# A minibinder against a DCC1-like thiol-disulfide oxidoreductase

The binder covers a largely helical surface of a DCC1-like thiol-disulfide oxidoreductase family protein from Gammaproteobacteria, where exposed hydrophobic side chains lie among lysines and arginines. Two binder helices rest on this surface, and the loop between them reaches the target's C-terminal tail.

Target sequence: MTQQNNQTKVFFDGRCYICATEIAKLKERSTDLRFINIHAFKHLPKPKEVLLKQLYVQLPNNRWLLGLDANIYMWRNCGKIMLADFFSLPIIYPIAKKVYAWWANRRFNKLYQKLH

Starting binder: QFLLLLFSSKTLKYIIAAVSFVAVVALIFDVQDFIMDNHPGFYYDDDDDDDDDDDYDFSEEQRRKLRDGIKILNLLEAILEAQIKYDIAILAA

Predicted structure:
């Protein structure tokens, strides 16, 4: 009873309204990606708080992509080739990588700043 | 003069494209901040007991604000994608 354990996995924050909405749009385009809601999956391969801080993609050979790299991979595999290629441009990529890292940290702090 | 180089037709196209792109990105961030500011707070802890409710008590007002924010965000994202297509077309010309 072997299932698709070699499928690329996209870990997303299902409680983040922005994140969940973006993933839902991409799900309609993808046949090759498995989208995993971090809050609904019981056996996370990384600590939950690490996965919640930014986008993580686990490749079939247990390699990880994070941040902008994960987004570019996801866009390319969901038919958004022009978007993926644009953010891969040598001038755009380093700027966008910094901007995404800043945005993702800010998002996490805004959504998860209190536990009470 | 250096100003003539800055105002060449091709250079001006690139500057306008860059400014427009940045302006749309800034608007996207502002709308995302609006959405996140109207989000109910989430807990974050290391406990194994992850008994999350399937509905985080969104008030009707919060749900409306979130829906409206998402509609605006989707529009801005479509504009950004169109700008990227336009920018690629300018570079190819």
């Amino acid at each position: 009873m072997t299932q698709q354990n070699n499928q690329t996995k996209v870990f997303f924050d299902g409680r983040c309204y922005i994140c969940a909405t973006e993933i839902a749009k991409l799900k309609e385009r993808s046949t090759d990606l498995r989208f995993i809601n971090i809050h609904a999956f019981k056996h996370l391969p990384k600590p939950k708080e690490v996965l919640l801080k930014q986008l993580y993609v686990q490749l079939p050979n247990n390699r990880w992509l994070l941040g902008l790299d994960a987004n570019i991979y996801m866009w390319r595999n969901c038919g958004k080739i022009m978007l993926a290629d644009f953010f891969s441009l040598p001038i755009i990529y380093p700027i966008a990588k910094k901007v995404y890292a800043w945005w993702a940290n800010r998002r996490f702090n805004k959504l998860y700043q209190k536990l009470h | 003069q250096f100003l003539l180089l800055l105002f060449s037709s091709k250079t001006l196209k690139y500057i306008i494209a860059a400014v427009s792109f940045v302006a749309v990105v800034a608007l996207i961030f502002d709308v995302q901040d609006f959405i996140m500011d109207n989000h109910p707070g989430f807990y974050y802890d290391d406990d194994d007991d992850d008994d999350d409710d399937d509905d985080y008590d969104f008030s009707e007002e919060q749900r409306r604000k979130l829906r409206d924010g998402i509609k605006i965000l989707n529009l801005l994202e479509a504009i950004l994608e169109a700008q990227i297509k336009y920018d690629i077309a300018i570079l190819a010309a």

All structures and outcomes here are model predictions, so experiments might show something different. Each variant is made from the current lead, the best design so far, and compared with it. Substitutions are always in the binder.

## The two helices and their target contacts

The first variant changes isoleucine 35 to leucine, glutamate 77 to leucine and glutamate 81 to glutamine, and ranks far lower. In the starting binder, Ile35 rests against target Ile18, while the glutamates form salt bridges with target Lys25 and Lys80. Losing both charge pairs may be costly, but the variant has no reliable pose to confirm this.

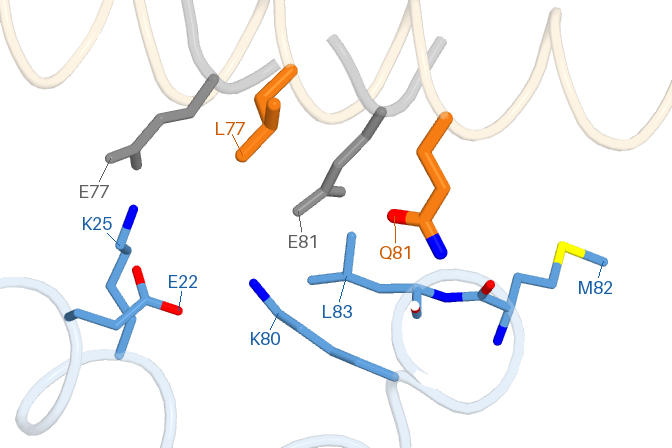
Glutamate 81 to glutamine and glutamate 77 to leucine near target Glu22, Lys25 and Lys80, with old side chains gray, new ones orange and target residues blue. Here and below, any dashes link polar atoms that lie close in one sampled model; the description keeps to bonds found in a majority of the models.

Changing phenylalanine 21 to histidine, aspartate 50 to tyrosine and leucine 73 to valine is predicted to impair binding. The more polar His21 gives up the contact with target Phe86, and the shorter Val73 leaves target Ile18, only brushing Glu22. Tyr50 finds no stable partner. The binder shifts, and its His39 loses hydrogen bonds to the target backbone.

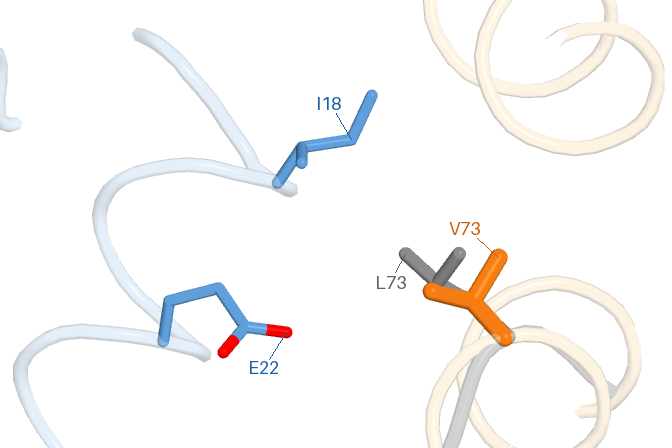
Leucine 73 to valine, with target Ile18 and Glu22.

With leucine 75 to glutamate alone, the ranking is essentially unchanged. Neither side chain on this second-helix position makes lasting contact with the target, which probably explains why a charge is tolerated.

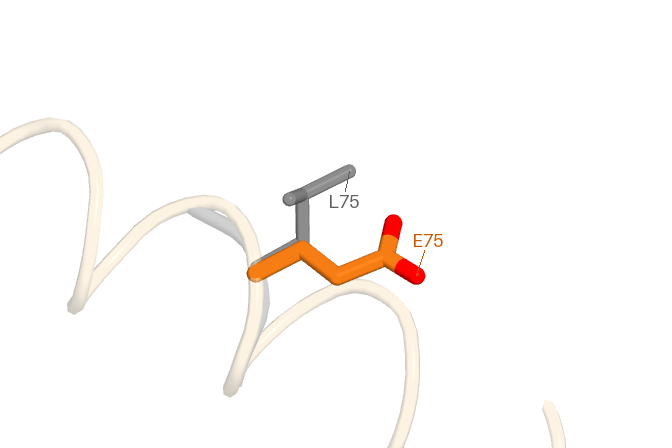
Leucine 75 to glutamate, with no target residue near enough to draw.

A variant combining phenylalanine 29 to methionine, glutamine 32 to phenylalanine and tyrosine 44 to asparagine scores far below the lead. Phe29 had covered target Val99, Trp102 and Trp103, Gln32 had hydrogen-bonded to Trp103, and Tyr44 had lain against target Glu49, Phe108 and Tyr112. Two aromatic rings and a polar contact are replaced at once, and the resulting pose is too uncertain to apportion the loss.

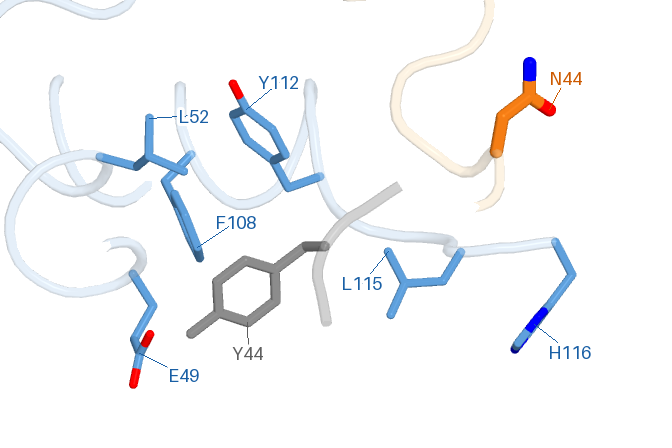
Tyrosine 44 to asparagine near target Glu49, Phe108 and Tyr112, with the variant laid onto the earlier pose.

Isoleucine 35 to valine, glutamate 81 to aspartate and isoleucine 88 to valine together rank lower. Each removes one carbon from a side chain that reached the target, at Ile18, Lys80 and Met82 respectively. Reach may therefore matter, although the variant cannot be placed with confidence.

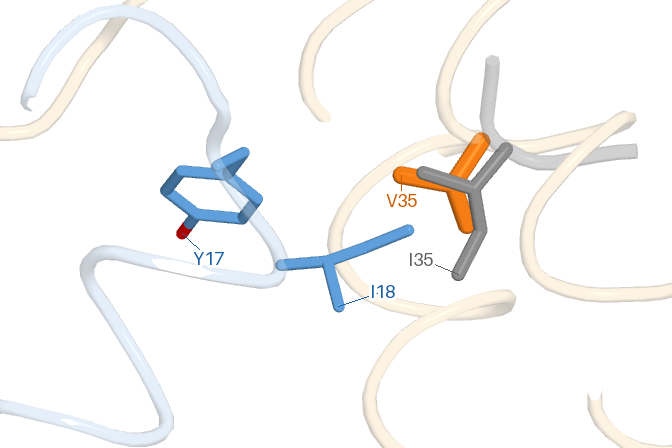
Isoleucine 35 to valine, with target Tyr17 and Ile18.

## The connecting loop and the patch around target Tyr17

Aspartate 49 to tyrosine is predicted to improve binding. The aspartate, part of an acidic run in the loop, had no regular partner, and the tyrosine only grazes target Lys42. Nearby, binder Tyr44 gains contact with target Gln113, and binder Asp45 meets target Leu115 and hydrogen-bonds to its backbone. The benefit may be indirect, with the loop settling better against the tail. This variant becomes the current lead.

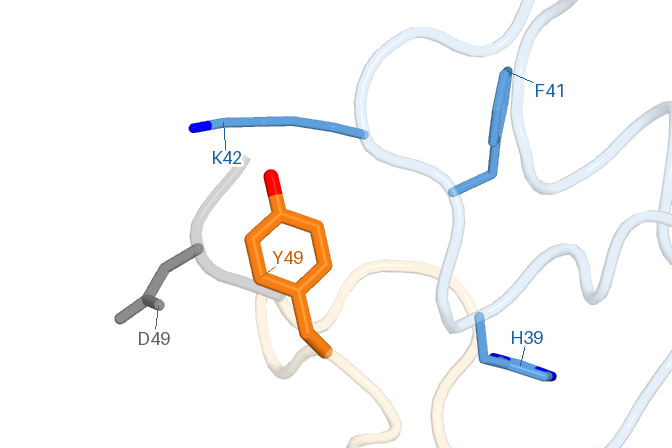
Aspartate 49 to tyrosine near target His39, Phe41 and Lys42, with the old binder laid onto the new pose.

The next variant carries phenylalanine 21 to tyrosine, leucine 66 to phenylalanine and isoleucine 70 to leucine, and scores far below the new lead. Tyr21 and Phe66 keep their target partners, Phe86 and Tyr17, but Leu70 loses the isoleucine's hold on target Tyr17 and Thr21. The pose moves, breaking hydrogen bonds from binder His39 and Phe42 to the target backbone. The packing around Tyr17 may be sensitive to shape.

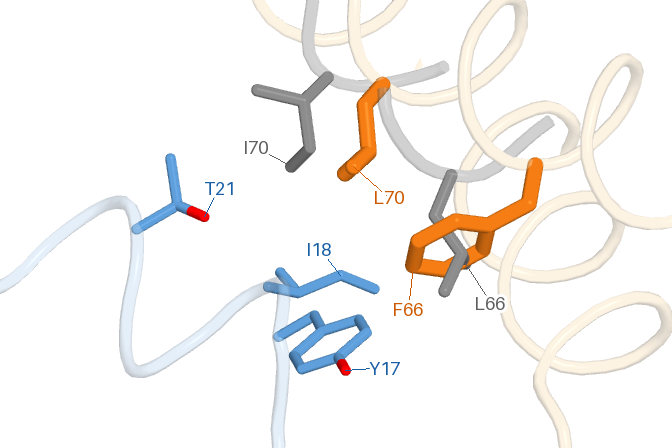
Isoleucine 70 to leucine and leucine 66 to phenylalanine, with target Tyr17, Ile18 and Thr21.

Tyrosine 43 to tryptophan, isoleucine 70 to alanine and leucine 73 to isoleucine give a lower-ranking design. Tyr43 had lain along target Gln113, Lys114 and Leu115, whereas the bulkier tryptophan sits against target Arg15. Ala70 and Ile73 leave target Tyr17 and Ile18 and move toward Lys25. The whole binder is displaced, and its new contacts apparently fail to replace the old ones.

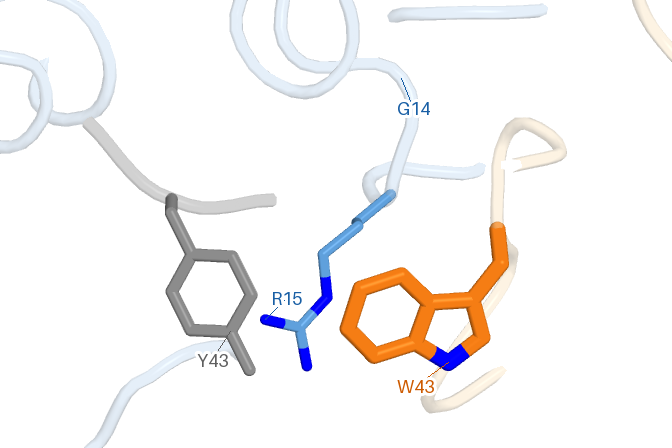
Tyrosine 43 to tryptophan near target Gly14 and Arg15, with the old binder laid onto the new pose.

Phenylalanine 42 to tyrosine scores above the lead and is carried forward. The ring still lies against target Arg15, Leu111 and Tyr112, and the main chain still pairs with target Leu111 and Gln113. The added hydroxyl allows a hydrogen bond to the backbone of Arg15, the likely source of the gain.

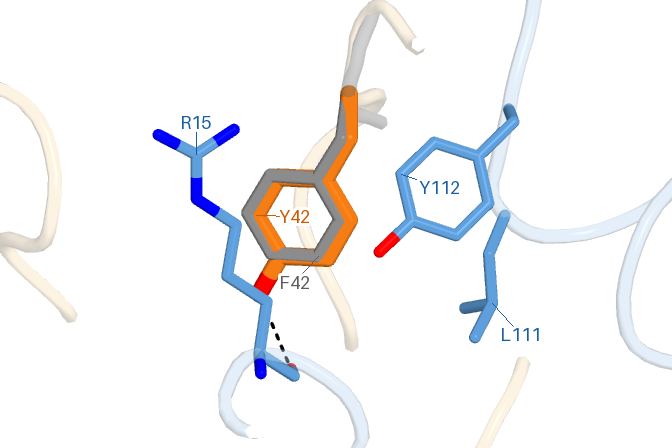
Phenylalanine 42 to tyrosine, with target Arg15, Leu111 and Tyr112.

## The first helix and the target's C-terminal end

On its own, glutamine 32 to serine ranks lower. Serine keeps the hydrogen bond to target Trp103 but no longer packs against that ring or target Ile18. This suggests that the position needs some bulk as well as a polar group.

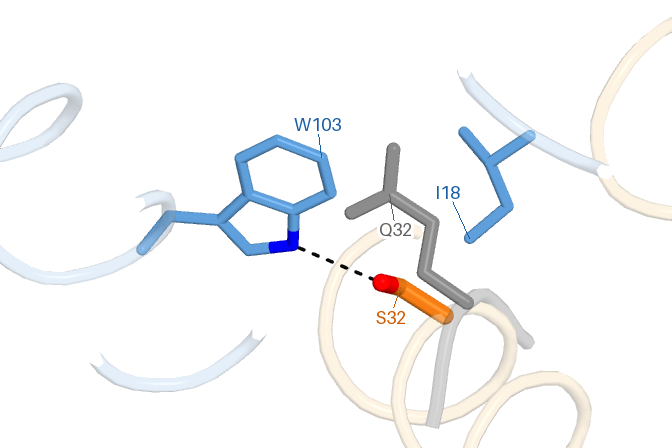
Glutamine 32 to serine, with target Ile18 and Trp103.

Predicted binding is impaired by tyrosine 43 to aspartate. The aspartate forms a salt bridge with target Lys114, but the ring's broad contact with the tail disappears. Neighboring binder Tyr44 also loses its packing on target Gln113 and Lys114 and its backbone hydrogen bond to Gln113. An exposed charge pair seems a poor exchange for that fit.

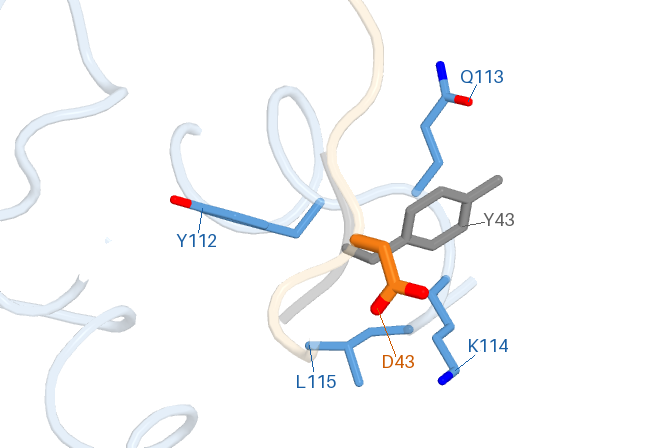
Tyrosine 43 to aspartate, with target Tyr112, Gln113, Lys114 and Leu115.

Methionine 36 to leucine, glycine 41 to glutamine and phenylalanine 58 to isoleucine together rank higher. In the lead, Met36 touches target Arg107 and Lys110, and leucine extends this to Ile18 and Leu111. Where glycine hardly met the target, Gln41 rests on Leu111 and hydrogen-bonds to Gln113 and the Lys110 backbone. Ile58 just skims target Tyr17. Positions 36 and 41 are both plausible contributors, though neither is tested alone, and all three substitutions are kept.

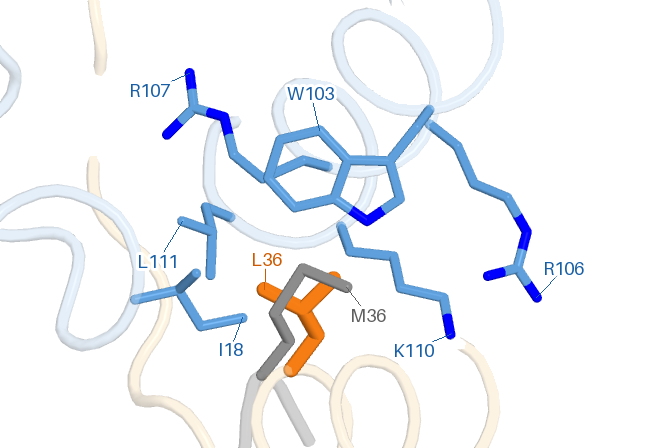
Methionine 36 to leucine, with target Ile18, Arg107, Lys110 and Leu111.

## The second helix and the contacts near target Tyr17 and Phe86

With glutamate 77 to proline, the design scores far below the current lead. Although the glutamate sat near the like charge of target Glu22, it also paired with target Lys25. Proline removes that salt bridge and, lacking a backbone NH, probably distorts the helix. Consistent with this, binder Ile70 loses target Ile18 and Thr21.

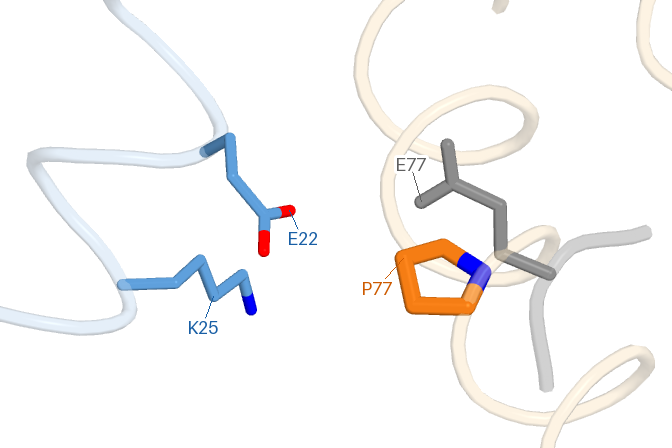
Glutamate 77 to proline, with target Glu22 and Lys25.

Isoleucine 88 to phenylalanine ranks about level with the lead and is not kept. The ring retains target Met82 and also reaches Asp85 and Phe86. The contacts do not explain why this wider coverage brings no gain.

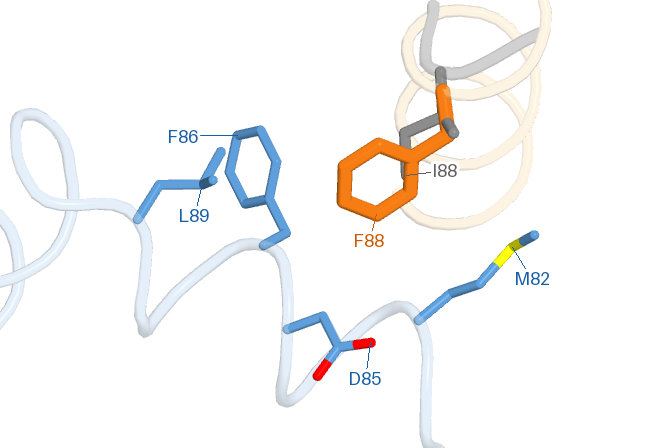
Isoleucine 88 to phenylalanine, with target Met82, Asp85 and Phe86.

Glutamine 32 to aspartate, histidine 39 to glutamine and isoleucine 70 to methionine leave predicted binding much the same, so the lead stays. Asp32 and Met70 preserve their predecessors' contacts. Gln39 keeps the hydrogen bonds to the backbone of target Arg15 and Tyr17 and the contact with Leu111, but no longer packs against Tyr17. Elsewhere, binder Asp33 loses its salt bridge to target Lys110, and binder Tyr42 its hydrogen bond to Arg15.

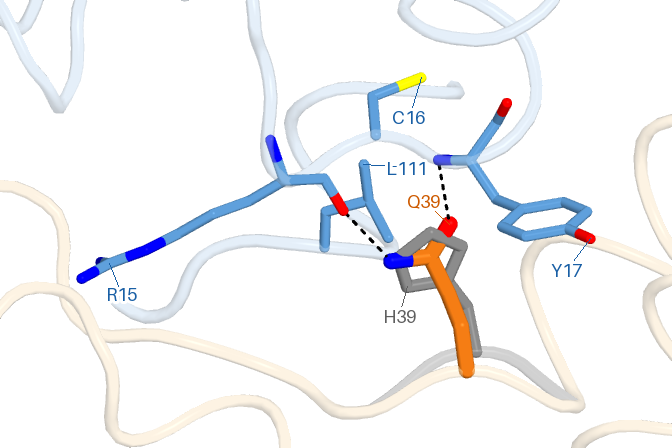
Histidine 39 to glutamine, with target Arg15, Cys16, Tyr17 and Leu111.

Histidine 39 to glutamine, now joined by lysine 85 to alanine and aspartate 87 to isoleucine, scores above the lead. Gln39 reproduces all the histidine's contacts, and Ala85 still touches target Met82. Ile87 packs against target Phe86, where the aspartate made no lasting contact. Trading charges for nonpolar groups beside this greasy patch may explain the gain, though no substitution is isolated. The same Asp33 and Tyr42 bonds are lost again. All three substitutions are retained.

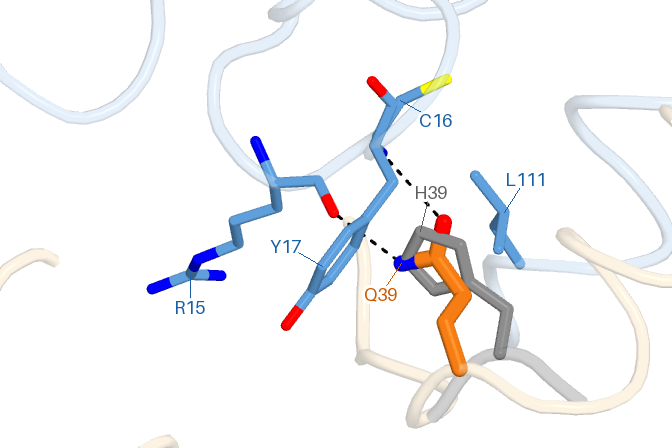
Histidine 39 to glutamine, shown beside target Arg15, Cys16, Tyr17 and Leu111.

## The whole interface

This last variant is the best overall, ranking far higher than the starting binder, with a confidently predicted interface. It carries Leu36, Gln39, Gln41, Tyr42, Tyr49, Ile58, Ala85 and Ile87.

Final binder: QFLLLLFSSKTLKYIIAAVSFVAVVALIFDVQDFILDNQPQYYYDDDDYDDDDDDYDISEEQRRKLRDGIKILNLLEAILEAQIAYIIAILAA

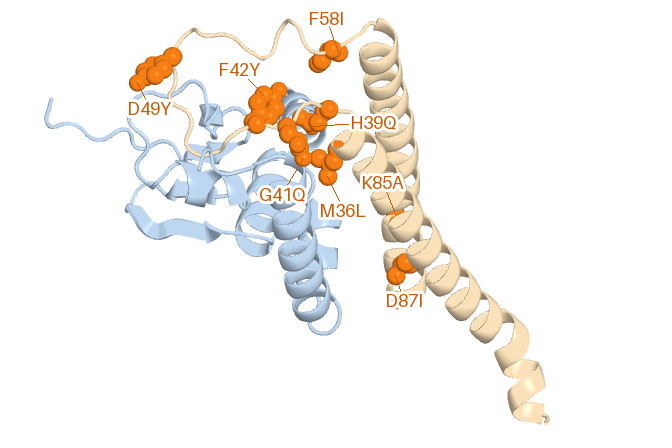
The final complex, with the target pale blue, the binder pale orange and side chains that differ from the start as orange spheres.

The predictions favor hydrophobic cover on three target patches. Binder Phe29 covers target Val99, Trp102 and Trp103. Binder Ile35, Leu36, Leu66, Ile70 and Leu73 surround target Tyr17 and Ile18. Binder Phe21, Ile84, Ala85, Ile87 and Ile88 meet target Met82 and Phe86. Binder position 32 suits a polar side chain large enough to pack against target Trp103.

In the loop, they favor tyrosines at binder positions 42, 43, 44 and 49, a hydrogen-bonding glutamine at 41, and glutamine or histidine at 39 to engage the target backbone. Acidic binder residues at 33, 37, 48, 77 and 81 complement target Arg106, Lys110, Lys48, Lys25 and Lys80 respectively.

The clearest things to avoid are proline at binder position 77, serine at 32 and aspartate at 43. Variants that shorten several contacting side chains or reshape the packing around target Tyr17 and Ile18 also rank lower, though that evidence comes from combined substitutions.